Reading the interface of a minibinder against a Mucorales kinase subunit

A tyrosine sits on a strand of this target, near two isoleucines, an alanine-containing loop and a pair of acidic side chains. The target is the catalytic subunit of cAMP-dependent protein kinase from Mucorales, and the sequence used here may be just one domain of it.

Target sequence: MSSNYIVTFKKDTPDHVIEEEVKKVEQSGCTIKHRYNAAIKGFSVEVPDEHVSTLSFKGEHVNGVEADGEVTTQGKALLQ

The starting minibinder has 78 residues: GATLTVNIRLWRDKNGRIRARVRARLGGRPARAHPFPDEEDDHVAVLVLHPALPVPVELDANFPPGVHRQTVTARVNL

In silico complex, binder last:
């Protein structure tokens, strides 16, 4: 089972910070679905339940984490 | 092309946090939309997702003082 999330960053977040987060997410075995860099800074990500415990979107630059569609019980832990 | 219509409602909850709700339609059909209000500015960014959209649509709405509802429209290529 997997869940989809939208991770957004504060508007003054440097691009390299966002790029590092993308790398961490991909290296954790999650799939980046889309990148946003116009009105919104962030990305969409699909996270398998088995990878939820290895991820944290709690950095000081993170604006929020929203569900994109249905979220599993385990996946609720990533919502902000 | 198709017309994208996004209705945005903005309010403050009981804790003073800015909240937003959005509803989007693409060519008359529902589309998934996510609001991202900016606590520092009078803006709400909206992300619109739909299988028919080759690229997700990002919109920005400015809310003047006293305004709680807006409709934003855009033409998109499918």
């Amino acid at each position: 089972m997997s869940s989809n999330y939208i991770v957004t960053f504060k508007k003054d977040t440097p691009d390299h910070v966002i790029e590092e987060e993308v790398k961490k997410v991909e290296q954790s075995g999650c799939t980046i679905k889309h990148r946003y860099n116009a009105a919104i800074k962030g990305f969409s990500v699909e996270v398998p339940d088995e990878h939820v415990s290895t991820l944290s979107f709690k950095g000081e630059h993170v604006n929020g984490v929203e569900a994109d569609g249905e979220v599993t019980t385990q996946g609720k832990a990533l919502l902000q | 092309g198709a017309t994208l219509t996004v209705n945005i409602r903005l309010w403050r909850d009981k804790n003073g946090r800015i909240r937003a709700r959005v509803r989007a339609r693409l060519g008359g059909r529902p589309a998934r939309a996510h609001p991202f209000p900016d606590e520092e500015d009078d803006h709400v960014a909206v992300l619109v997702l739909h299988p028919a959209l080759p690229v997700p649509v990002e919109l920005d709405a400015n809310f003047p003082p006293g305004v709680h509802r807006q409709t934003v429209t855009a033409r998109v290529n499918l």

Every structure here is computed, and every change in binding reflects a model's assessment of the interface rather than a measurement.

At the start, the binder's third strand presents Arg32, His34 and Phe36 to the target, its fourth presents Ala45 and Leu47, and its fifth presents Glu58. Loops supply Asp38, Asp41 and Pro56. The target's tyrosine is Tyr36, and the target also has a His34 of its own. Each design makes one substitution in the template, meaning the best design so far, and is compared with it.

Is L47F bad news for binding? Yes, predicted binding suffers badly. The binder's Leu47 rests against target Ile6, Tyr36 and Ile40, and with phenylalanine there the model cannot place the binder reliably. Both side chains are hydrophobic, so the likely problem is fitting a broad, rigid ring among those neighbours.

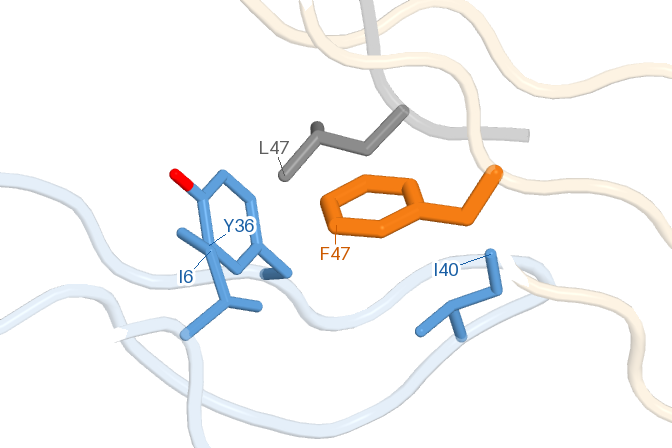
L47F is shown with target Ile6, Tyr36 and Ile40, with the old side chain gray, the new one orange and target residues blue. In every panel, a dashed line is a polar contact in that particular model; the discussion ignores those that don't recur across predictions.

Does A45I hurt binding? Yes, it is predicted to hurt a great deal. The binder's Ala45 sets its methyl group against target Ala39 and Ile40, whereas the isoleucine design has no dependable docking arrangement. The chains probably approach too closely here for a larger, branched residue.

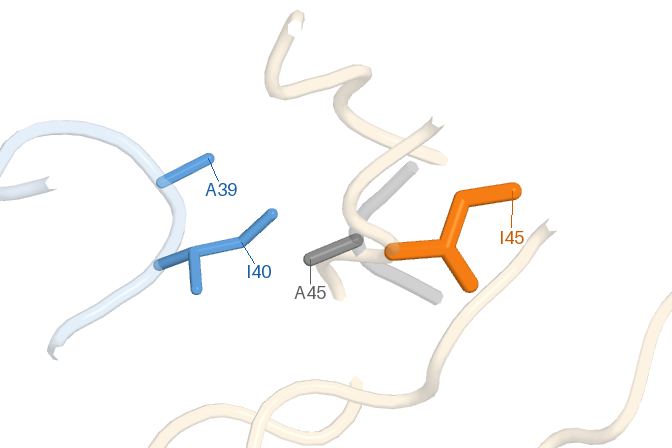
A45I is laid onto the template's pose beside target Ala39 and Ile40.

What's the verdict on P56W? Unfavorable: modelled binding is weaker. The binder's Pro56 lies against target His34 and Tyr36, and tryptophan leaves the placement of the binder uncertain. Proline is compact and restrains its loop, and losing either property could matter.

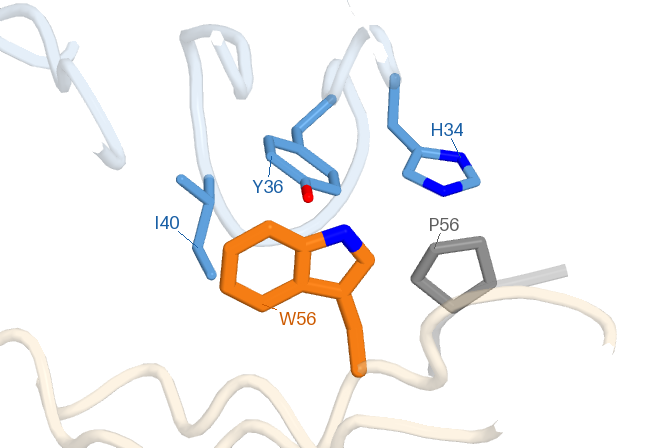
P56W is laid onto the template's pose beside target His34, Tyr36 and Ile40.

What verdict describes the predicted consequence of L47I? Improvement, and a large one. Isoleucine meets the same target residues as leucine, Ile6, Tyr36 and Ile40, while the binder's Glu58 gains a hydrogen bond to the backbone of target Asn37. Branching nearer the backbone may seat the strand better, and the contrast with phenylalanine suggests that this patch is selective about shape. The L47I design becomes the template.

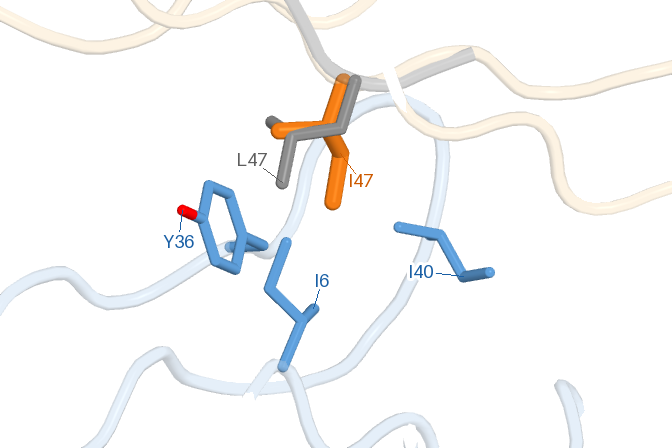
L47I is shown with target Ile6, Tyr36 and Ile40.

Might V55P make this a weaker binder? It is predicted to be stronger, in fact. Neither valine nor proline at this binder loop position keeps a steady hold on the target. Compared with the template, binder Arg32 gains packing against target Asp68, and binder Asp60 loses it against target Ala39. Proline may stiffen the loop beside Pro56, though the contacts alone do not explain the gain. V55P joins L47I in the template.

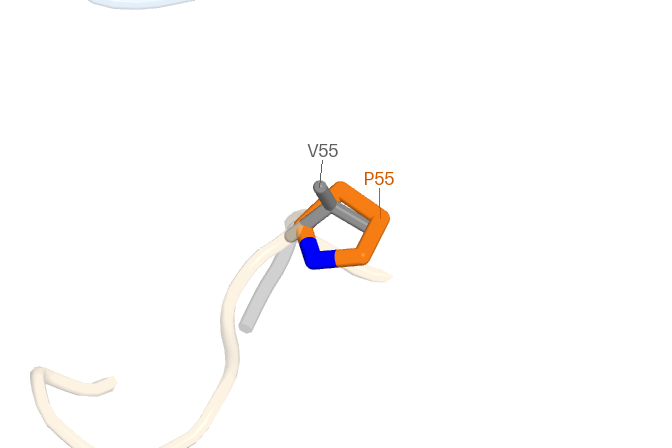
V55P is shown with no target residue near enough to draw.

Is L10R bad news, then? No, the prediction is about the same. Position 10 lies on the binder's first strand, where neither leucine nor arginine consistently reaches the target. The template keeps leucine.

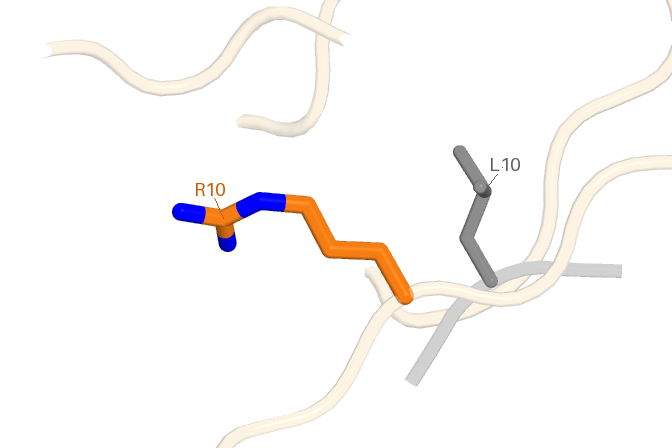
L10R is shown with no target residue near enough to draw.

Does L49K hurt binding? Yes, computed binding falls sharply. Leu49, on the binder's fourth strand, only grazes target Ile6, His34, Tyr36, Ser44 and Asp68. Lysine hydrogen-bonds to Ser44, packs against Asp68 and forms a salt bridge with it, but binder Glu58 loses its bond to the target Asn37 backbone. Accommodating the long side chain may shift the interface at a cost that the new contacts cannot repay.

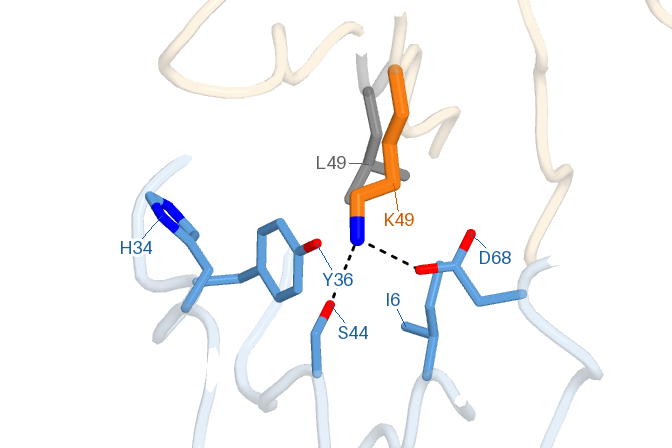
L49K is shown with target Ile6, His34, Tyr36, Ser44 and Asp68.

What's the verdict on H34N in the binder? Unfavorable: predicted binding is far weaker. The histidine packs against target Ile6, Glu66 and Asp68 and hydrogen-bonds to both acidic residues. With asparagine, no convincing complex emerges. Its shorter amide can make hydrogen bonds too, but probably lacks the ring's reach and packing surface.

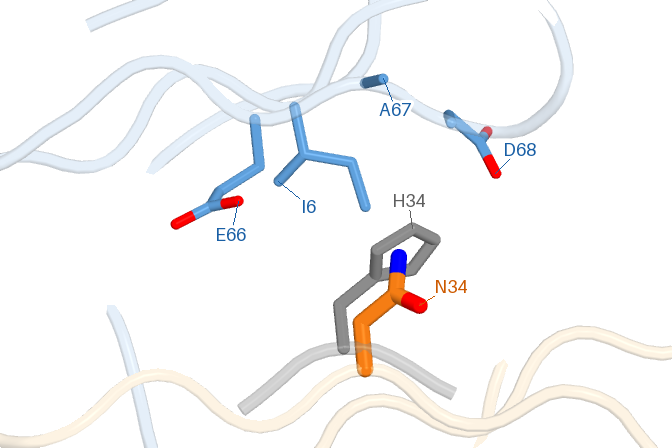
H34N is shown with target Ile6, Glu66, Ala67 and Asp68.

What does F36W bring to modelled binding? Decline, and a steep one. The binder's Phe36 covers target Ile6, Thr8, Ile40 and Glu66, while the tryptophan design settles into no trustworthy position. The site seems to suit a single ring better than a fused pair.

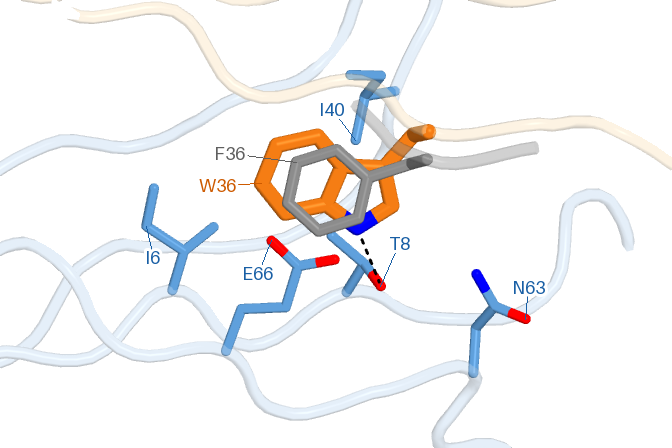
F36W is shown with target Ile6, Thr8, Ile40, Asn63 and Glu66.

Could P56H make this a weaker binder? Yes, a much weaker one by prediction. Histidine retains proline's contact with target Tyr36 but not with target His34. Elsewhere, the binder's own His34 loses its hydrogen bond to target Glu66, suggesting that a change in this loop spreads across the interface.

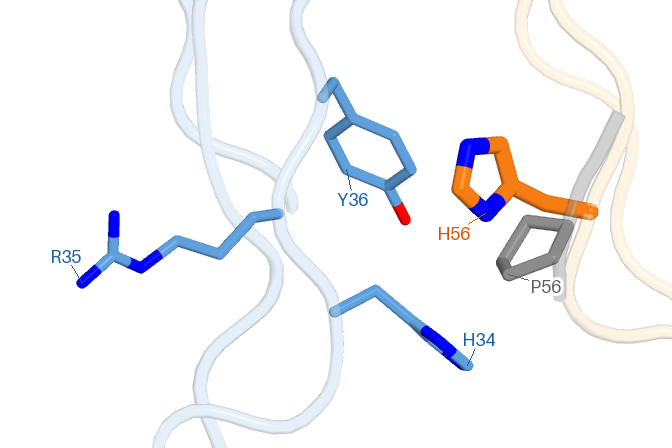
P56H is shown with target His34, Arg35 and Tyr36.

Is L49F bad news for binding? Yes, binding is expected to suffer greatly. Where the binder's leucine brushes the target around Ser44 and Asp68, phenylalanine leaves the model unsure how the chains meet. Light contact need not mean that there is room for a ring.

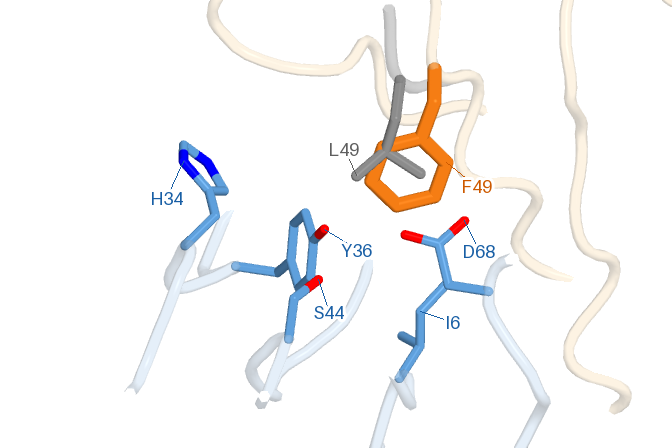
L49F is shown with target Ile6, His34, Tyr36, Ser44 and Asp68.

Does L49T hurt binding? No, it is predicted to help. In place of leucine's glancing contacts, threonine packs against target Asp68 and hydrogen-bonds to it. Binder Arg32 also gains contact with target Gly69, and binder Phe36 with target Gly64. A short polar side chain plausibly engages Asp68 without the length of lysine or the bulk of phenylalanine. The template now carries L47I/L49T/V55P.

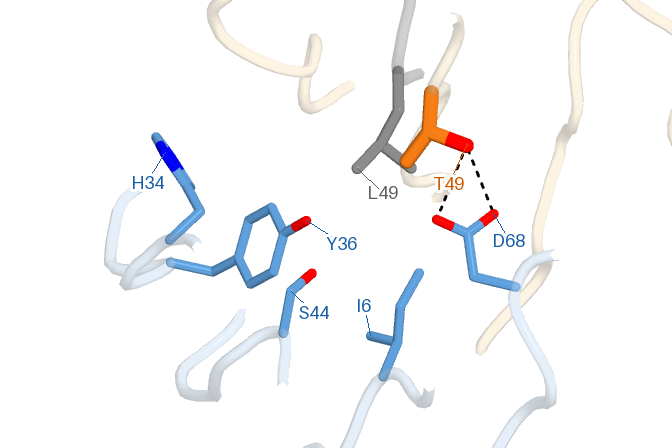
L49T is shown with target Ile6, His34, Tyr36, Ser44 and Asp68.

What's the verdict on L59R? Unfavorable: computed binding is weaker. At this position on the binder's fifth strand, leucine and arginine both just skim target Ala39, so the contacts leave the decline unexplained.

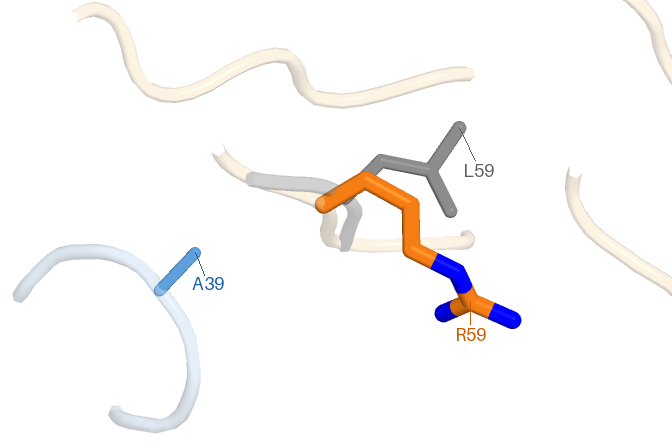
L59R is shown with target Ala39.

Which word sums up H34N now that the binder carries Thr49? Decline, again a large one in the prediction. Asparagine still touches target Ile6 but gives up histidine's packing and hydrogen bonds with Glu66 and Asp68. Binder Phe36, Ala45 and Ile47 also lose contact with target Gly64, Ile40 and Ile6, respectively. The histidine appears to help seat both strands.

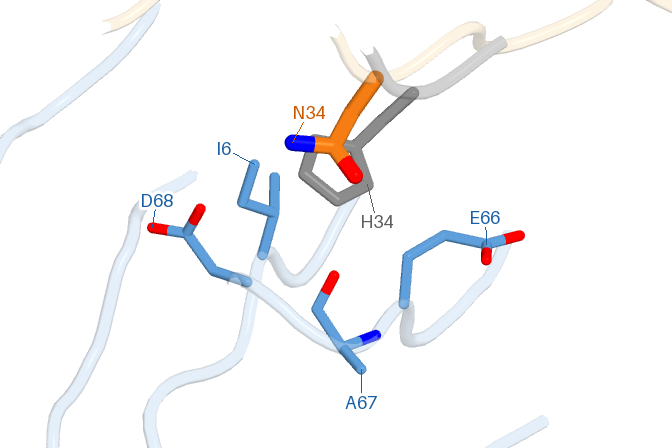
H34N is shown with target Ile6, Glu66, Ala67 and Asp68.

Would P56F make this a weaker binder? Yes, far weaker in the model. Phenylalanine touches target His34 and Tyr36 just as proline does, yet binder Glu58 loses its bond to the target Asn37 backbone. Proline's contribution may therefore include the shape it gives the loop.

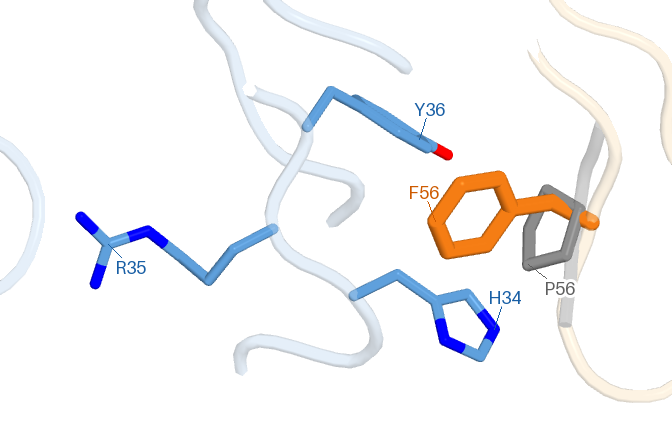
P56F is shown with target His34, Arg35 and Tyr36.

Is E58F bad news? Yes, predicted binding suffers severely. The binder's Glu58 lies against target Tyr36 and Ala38 and hydrogen-bonds to the backbone of Asn37, Ala38, Ala39 and Ile40. Phenylalanine keeps only the Tyr36 contact. Binder His34 also loses its bond to target Glu66, while binder Ala45 and Pro56 lose their packing against target Ala39 and Tyr36, respectively. A carboxylate can accept hydrogen bonds from several backbone NH groups, which probably anchors the binder in a way a nonpolar ring cannot.

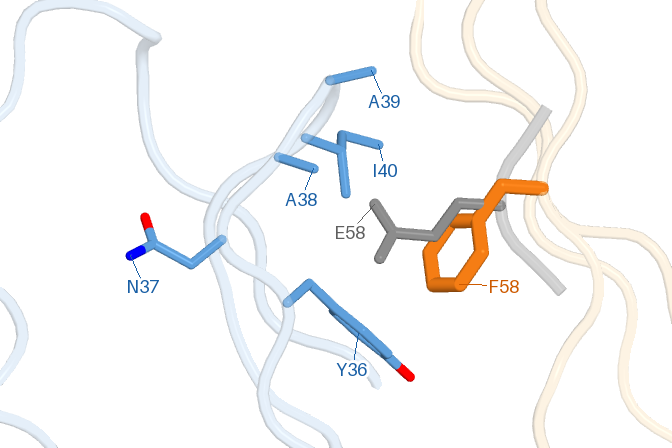
E58F is shown with target Tyr36, Asn37, Ala38, Ala39 and Ile40.

Does P56W hurt binding in the current template? Yes, the predicted loss is large. Proline's packing against target His34 and Tyr36 dwindles to a faint touch on Tyr36, and binder Phe36 loses contact with target Gly64. Like histidine and phenylalanine, tryptophan seems a poor fit for this loop.

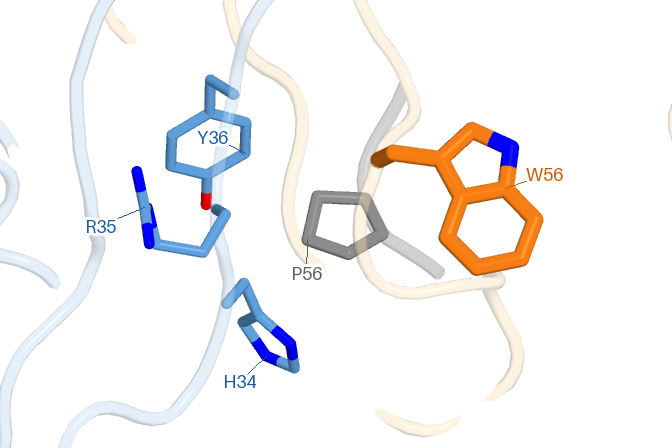
P56W is shown with target His34, Arg35 and Tyr36.

The best design overall is L47I/L49T/V55P, which is predicted to bind far better than the start and has a confidently modelled interface.

Its sequence is: GATLTVNIRLWRDKNGRIRARVRARLGGRPARAHPFPDEEDDHVAVIVTHPALPPPVELDANFPPGVHRQTVTARVNL

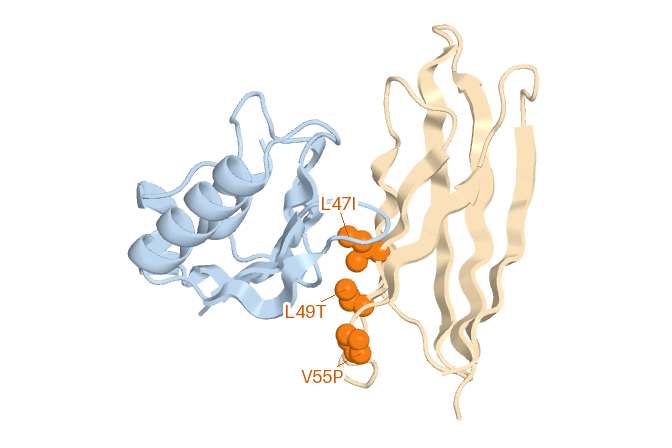
The whole final complex is shown with the target pale blue, the binder pale orange and the side chains of L47I/L49T/V55P as orange spheres.

What does this target want from a binder? The predictions favor a closely fitted hydrophobic centre: binder Ile47 against target Ile6, Tyr36 and Ile40, a small Ala45 against target Ala39 and Ile40, and the single ring of Phe36 over target Ile6, Thr8 and Ile40. Beside it, they favor proline at binder position 56, against target His34 and Tyr36, and another proline at 55.

Around that centre they favor well-placed polar groups: binder Glu58 for the target backbone from Asn37 to Ile40, binder His34 for target Glu66 and Asp68, and a short Thr49 for target Asp68. Binder Asp38 and Asp41 form salt bridges with target Lys11, and binder Arg32 rests on target Asp68 and Gly69, although no substitution tests those three. The predictions argue against extra bulk at binder positions 36, 45 and 47, lysine or phenylalanine at 49, aromatic rings at 56, arginine at 59, and giving up the hydrogen bonds made at 34 and 58.